Interviewer: The site on Protein ApaG from Yersinia pestis bv. Antiqua is mostly exposed beta strands, where nonpolar patches lie among polar side chains and backbone groups. How does a small binder cover those patches without leaving buried polar groups short of partners? These are the starting sequences.

Target: MIEQPRICVQVHSIYVETQSIPEEERFVFAYTVTVRNLGRSNVQLLGRYWLITNSNGRQTEVQGEGVIGEQPLILPGNEFQYTSGAVLETPLGTMEGHYEMIDHLGQAFRTVIPVFRLAIPALIH

Minibinder, 64 residues: SNFVFDEALAERLLKEGKYSPAFMYLLYAAKNYEDEKIKKKIIRMIDDLLESEGFVVGPGKRKQ

Computed backbone of the complex, before any changes:
Amino acid sequence: MIEQPRICVQVHSIYVETQSIPEEERFVFAYTVTVRNLGRSNVQLLGRYWLITNSNGRQTEVQGEGVIGEQPLILPGNEFQYTSGAVLETPLGTMEGHYEMIDHLGQAFRTVIPVFRLAIPALIH
Amino acid sequence: SNFVFDEALAERLLKEGKYSPAFMYLLYAAKNYEDEKIKKKIIRMIDDLLESEGFVVGPGKRKQ
């Protein structure tokens, strides 16, 4: 009998004023991701895919192995949390994507990263 | 405030590939440190990390 992986992804972001230069169209954000294993078996995060969209419609794809230099093994009931950065050319944009993961049987699967907004404080409300 | 930037800690975290803890420490340090010379160094370390492999960089212009 094959158990289905159950993974929850939550993201929160903040604007990083100290690294941002609005007059040069540089808007830096920190985003913290929590990946929670709600299933009954180990999973491992192998890779990431991000689609980043500026408010002017320009998009960038980012793909790579691991996250922040790690390929964490996430035990049942546990979570992995990390913070990374993104640089936008506009004060508002979005990020979305998926993780490439492997289950305890060595079978690959994807976990969706739901779209979230990156916005400077003046645009939130 | 009695905050003292521990550069050796930041460098060790980066050398060990612990980029999330390093990024968080550097952000905290940049926000809370008042010595302008050291703060500029911290900001440069953050910029270097944002441009390195393993971090997400969106579209657009980047300052040298």

Designer: We can compare a series of designs, each against the parent sequence, meaning the best one so far. All structures and binding outcomes here are computed predictions, not measurements.

Interviewer: Take binder Phe55 to Gln. The ring sits in the tail after helix 3, against target Ser84.

Designer: Predicted binding is reduced, and the parent sequence stays. The design has no reliable placement on the target, so I can only infer that a flexible polar amide replaces the ring's packing poorly.

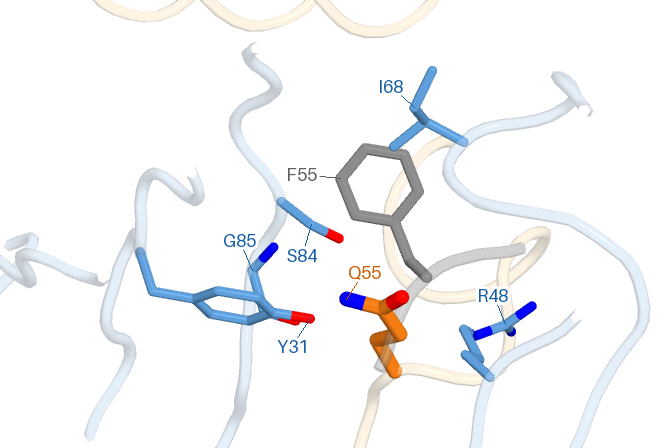
Binder Phe55 to Gln, overlaid on the parent sequence's pose near target Arg48, Ile68 and Ser84, with the old side chain gray, the new one orange and target residues blue. Dashes in these pictures mark polar contacts in a single prediction; some don't hold up in repeat predictions, and the text doesn't count them.

Interviewer: What about its neighbor, Gly54 to Ile? The glycine only grazes target Arg48, Ile68 and Ser84.

Designer: That is expected to help, and it is carried forward. Ile54 rests against target Ile68, plausibly covering nonpolar surface that glycine leaves open. The tail also shifts: binder Pro59 trades target Thr60 for Val87, and the backbone of binder Pro59 and Gly60 hydrogen-bonds to target Arg26.

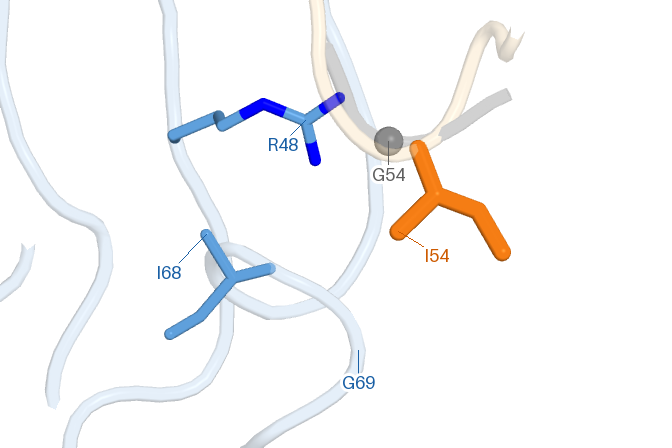
Binder Gly54 to Ile, with target Arg48, Ile68 and Gly69.

Interviewer: In helix 2, binder Met24 leans on target Thr83. How does Met24 to Val fare?

Designer: It scores above the parent sequence and takes its place. Valine touches the same threonine, so the contacts alone don't explain the gain. A short, rigid side chain may fit while giving up less freedom than methionine.

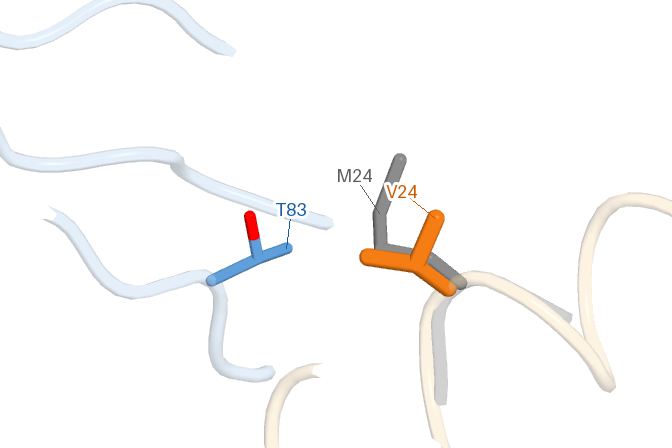
Binder Met24 to Val beside target Thr83.

Interviewer: In helix 3, consider Leu50 to Lys, where the leucine lies against target Gln19 and Val28.

Designer: Predicted binding is sharply reduced, so leucine stays. No trustworthy bound arrangement emerges. A likely cause is the cost of partly burying a charge beside the target's valine.

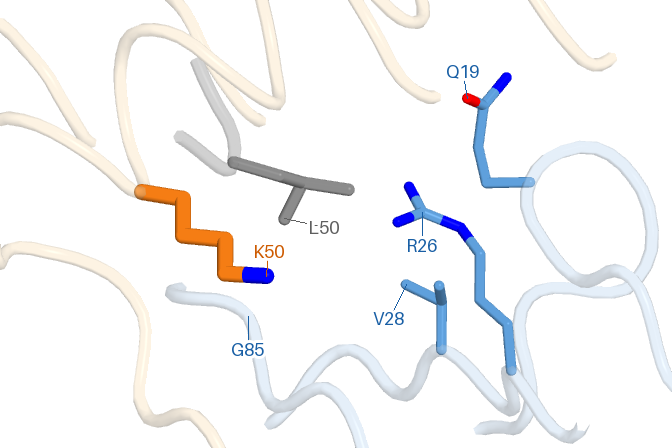
Binder Leu50 to Lys among target Gln19, Arg26, Val28 and Gly85.

Interviewer: And Ile43 to Val in that helix? The isoleucine's backbone hydrogen-bonds to target Gln19.

Designer: Predicted binding is essentially unchanged, and the parent sequence is retained. Valine keeps the bond, as one might expect when the backbone supplies it.

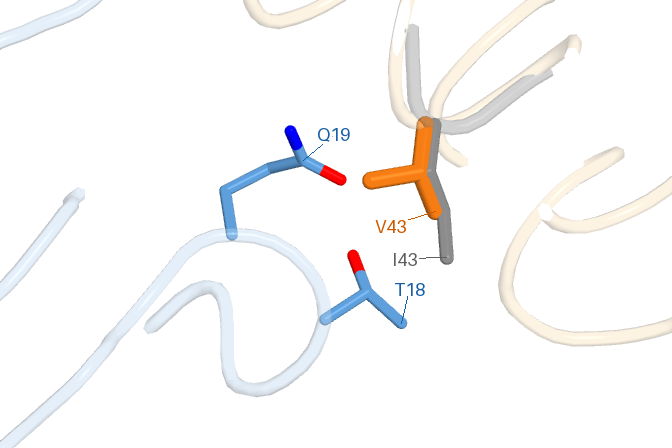
Binder Ile43 to Val near target Thr18 and Gln19.

Interviewer: Back at the binder valine touching target Thr83, what does Val24 to Ser do?

Designer: It is expected to hurt and isn't kept. Serine hardly reaches the threonine, and binder Glu53 loses a backbone hydrogen bond to target Arg48. Valine's methyl groups probably supply packing that a small polar residue cannot.

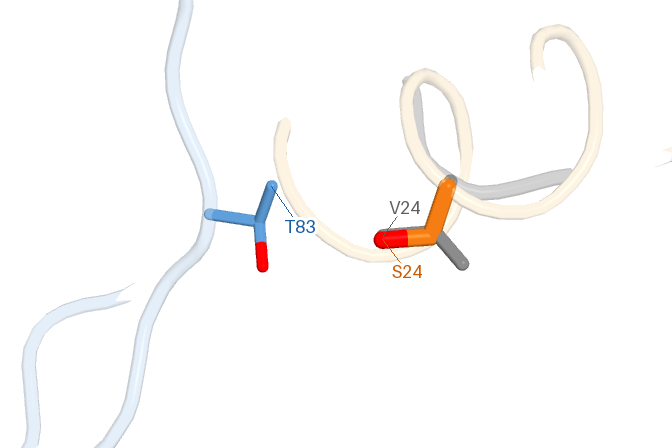
Binder Val24 to Ser beside target Thr83.

Interviewer: Suppose Ser20 to Asp accompanies Val24 to Ser. In helix 2, Ser20 touches target Tyr82 and hydrogen-bonds to the backbone of target Thr83, the residue Val24 contacts.

Designer: The pair scores far below the parent sequence and is dropped, with no dependable pose to inspect. The loss exceeds that of Ser24 alone, suggesting that aspartate adds harm. Its carboxylate is costly to bury and cannot donate a hydrogen bond as serine can.

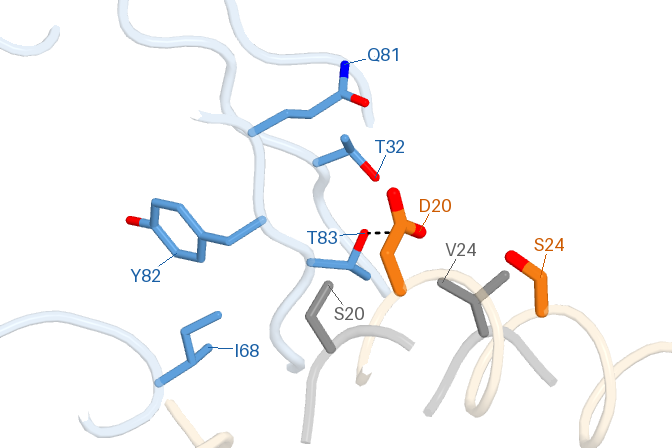
Binder Ser20 to Asp and Val24 to Ser, with target Ile68, Tyr82 and Thr83.

Interviewer: How about Val24 to Tyr with Asp47 to Ile? The valine meets target Thr83, while the aspartate in helix 3 hydrogen-bonds to target Gln19.

Designer: Together they are predicted to be very harmful, and neither is kept. The binder's position becomes uncertain. Tyrosine may crowd the threonine, and isoleucine's side chain cannot hydrogen-bond, but the two effects can't be separated.

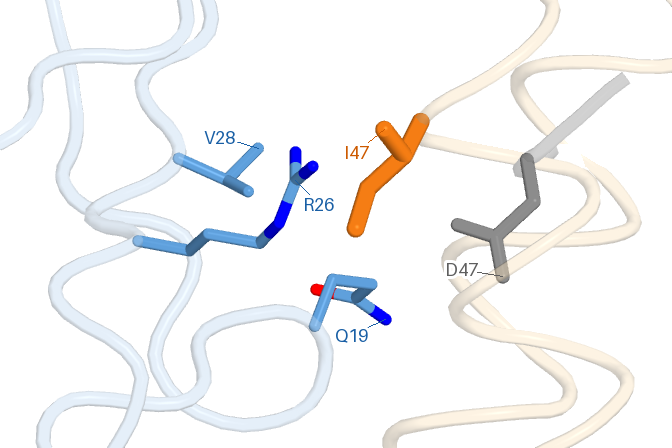
Binder Asp47 to Ile near target Gln19, Arg26 and Val28.

Interviewer: Binder Phe23, in helix 2, spans target Ala30, Thr83, Ser84 and Gly85. What happens with Phe23 to Ile?

Designer: Predicted binding is greatly reduced, so phenylalanine remains. There is no reliable complex to examine. Those small target residues probably form a shallow surface that a broad ring covers better than a shorter, branched chain.

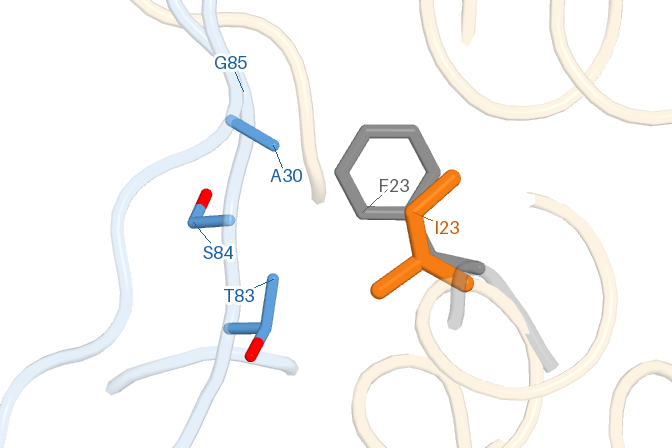
Binder Phe23 to Ile, with target Ala30, Thr83, Ser84 and Gly85.

Interviewer: And Ile46 to Ala, where helix 3 rests on target Gln19?

Designer: It is predicted to be harmless but brings no gain, so it isn't adopted. Alanine still touches the glutamine, which binder Leu27 now reaches too, while binder Phe23 loses target Thr83. Bulk seems dispensable here.

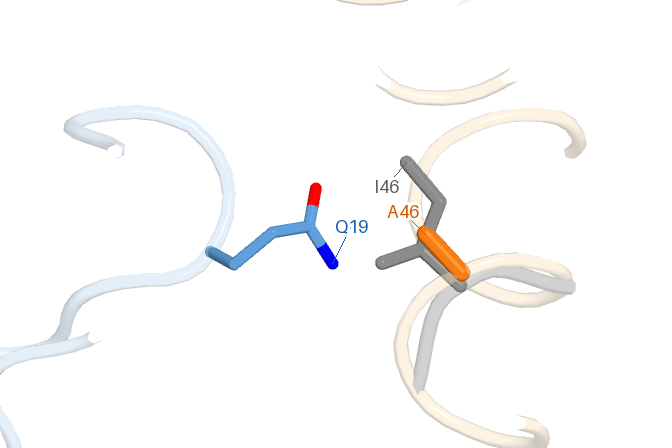
Binder Ile46 to Ala beside target Gln19.

Interviewer: Consider Ile43 to Val together with Val56 to Gly. Ile43 has its backbone bond to target Gln19, and Val56, in the tail, only skims target Ser84 through Val87.

Designer: Predicted binding is improved, and both changes enter the parent sequence. Val43 keeps the bond and adds packing against the glutamine, while Gly56 lightly brushes target Arg48 and Val62. Binder Asp47 gains a salt bridge to target Arg26, and binder Ser20 reaches target Ile68. Binder Leu50 moves from target Gln19 and Val28 to Gly85, and binder Glu53 loses its bond to target Arg48. Since Val43 alone is neutral, glycine's flexibility may let the binder settle differently, either by itself or together with the valine.

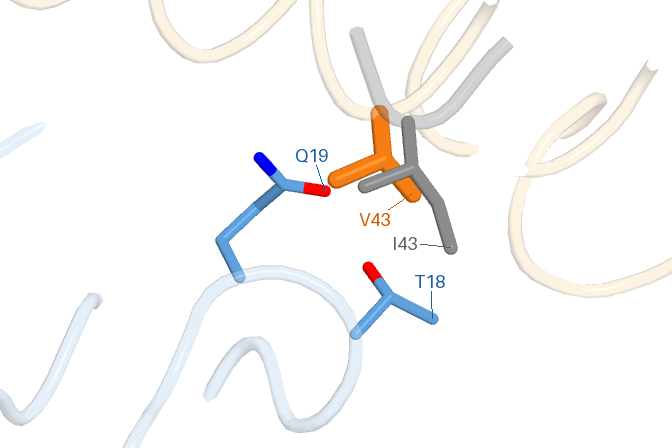
Binder Ile43 to Val, with target Thr18 and Gln19.

Interviewer: On that background, what about Ile46 to Val, at the contact with target Gln19?

Designer: It scores level with the parent sequence, which stays. Valine preserves the contact, so isoleucine's extra carbon apparently contributes little.

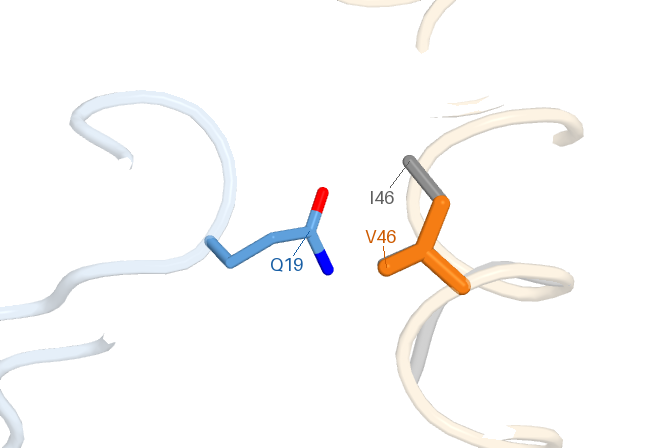
Binder Ile46 to Val beside target Gln19.

Interviewer: Binder Tyr33 lies in the loop after helix 2, without any persistent target contact. What does Tyr33 to Glu do?

Designer: The change is predicted to be helpful and is carried forward. Glutamate has no lasting contact either. Elsewhere, binder Ile54 gains a backbone hydrogen bond to target Arg48, and binder Ser20 loses target Ile68. The contacts offer no direct explanation, though a charged residue may suit an exposed loop better.

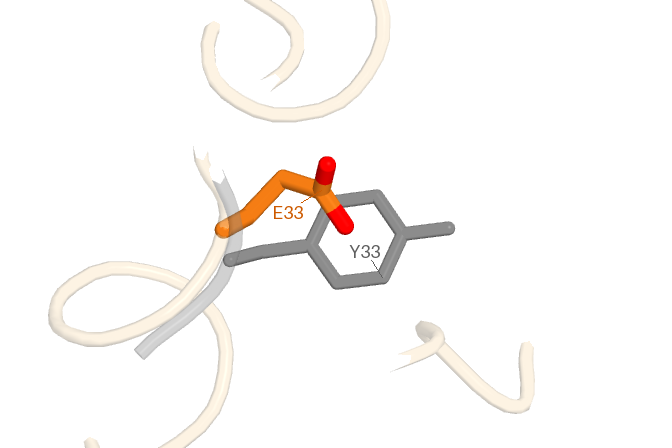
Binder Tyr33 to Glu, with no target residue near enough to be drawn.

Interviewer: With Glu33 in place, binder Ile46 still touches target Gln19. How does Ile46 to Val fare now?

Designer: Predicted binding is again about unchanged, and isoleucine stays. The contact persists, as it does with alanine, suggesting a position tolerant of smaller nonpolar residues.

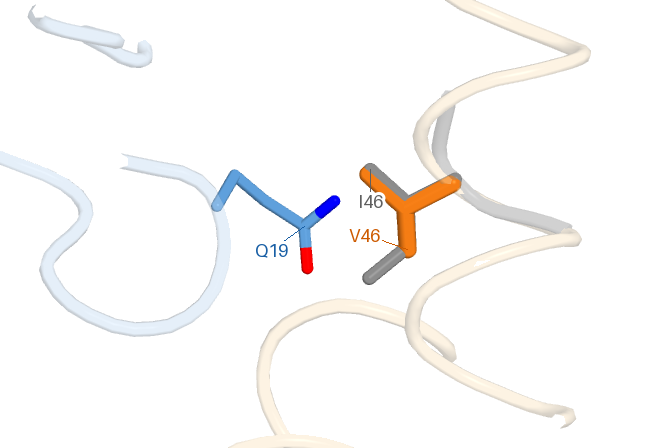
Binder Ile46 to Val, shown with target Gln19.

Interviewer: What of Phe55 to Tyr? The phenylalanine now lies against target Ile68 and Ser84, with a backbone hydrogen bond to target Arg48.

Designer: That design scores below the parent sequence and is set aside. Tyrosine keeps the packing and hydrogen-bonds to the backbone of target Thr83, but the arginine bond disappears. Accommodating the hydroxyl may displace the tail. Taken with the glutamine result, this suggests a preference for a nonpolar ring.

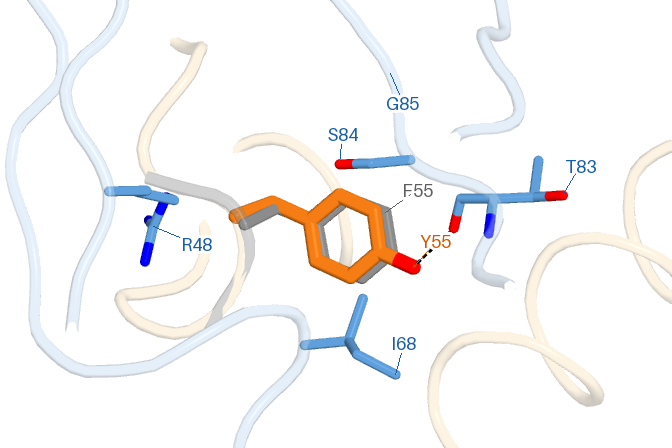
Binder Phe55 to Tyr among target Arg48, Ile68, Thr83 and Ser84.

Interviewer: The binder's own Ala30, in helix 2, touches target Thr18. What about Ala30 to Val?

Designer: It is expected to hurt, so alanine stays. Valine still meets the threonine, and binder Val57 gains target Trp50, Ile52 and Met95. However, binder Val43 loses its packing against target Gln19, and binder Ile54 loses both target Gly69 and its bond to target Arg48. The added bulk may shift the whole binder.

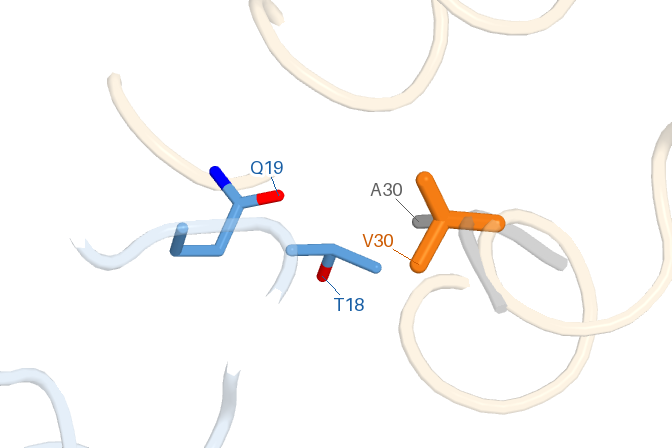
Binder Ala30 to Val near target Thr18 and Gln19.

Interviewer: And Val24 to Leu, where the valine sits against target Thr83?

Designer: Predicted binding is reduced, and valine is retained. Leucine touches the threonine, but the tail rearranges. Target Arg48 bonds to the backbone of binder Glu53 instead of Ile54 and Phe55. Binder Ile54 leaves target Gly69, and binder Phe55 gains a backbone bond to target Ser84. With methionine and serine also below valine, this position seems to favor a compact nonpolar residue.

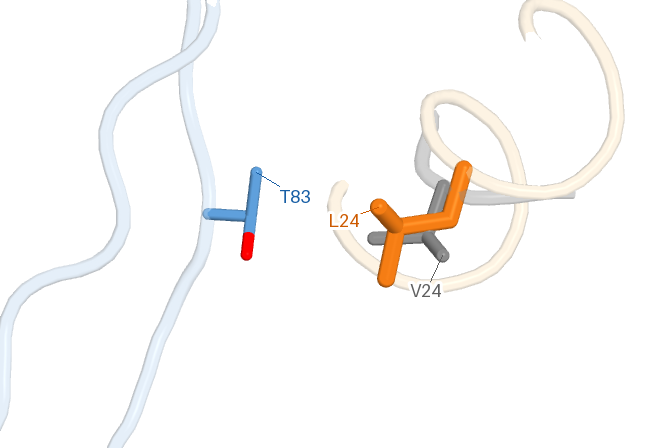
Binder Val24 to Leu beside target Thr83.

Interviewer: Which design comes out best overall?

Designer: The one carrying Met24 to Val, Tyr33 to Glu, Ile43 to Val, Gly54 to Ile and Val56 to Gly. Its predicted binding is greatly improved over the start, and its interface is modelled with confidence.

Final sequence: SNFVFDEALAERLLKEGKYSPAFVYLLYAAKNEEDEKIKKKIVRMIDDLLESEIFGVGPGKRKQ

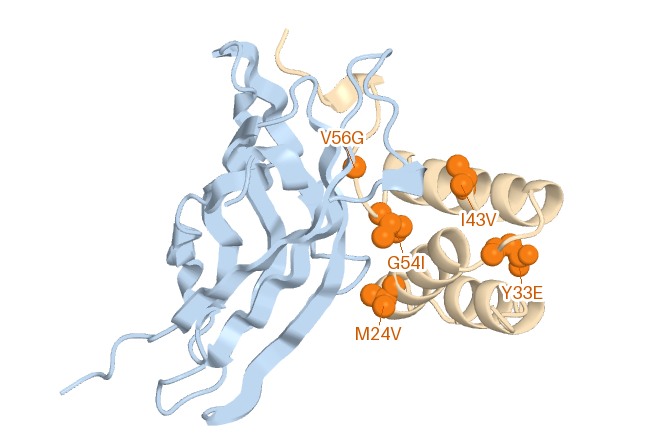
The whole final complex, with the target pale blue, the binder pale orange and side chains that differ from the start as orange spheres.

Interviewer: So what does this target want from a binder?

Designer: The predictions favor nonpolar side chains sized to the target's strands. In binder helix 2, that means the Phe23 ring over target Ala30 and Thr83 through Gly85, and compact Val24 against target Thr83. Small binder residues flank them: Ser20 bonds to that threonine's backbone, and Ala30 meets target Thr18.

In helix 3, they favor nonpolar Leu50. The best design also pairs binder Asp47 with target Gln19 and Arg26, though no design isolates its contribution, while binder position 46 tolerates smaller residues. In the tail, Ile54 and Phe55 cover target Ile68 and offer their backbone to target Arg48. Binder Gly56 is favored alongside Val43, as is Glu33 away from the interface.

The predictions argue against lysine at binder position 50, probably aspartate at 20, losing the ring at 23, added polarity at 55, extra bulk at 30, and longer or polar side chains at 24.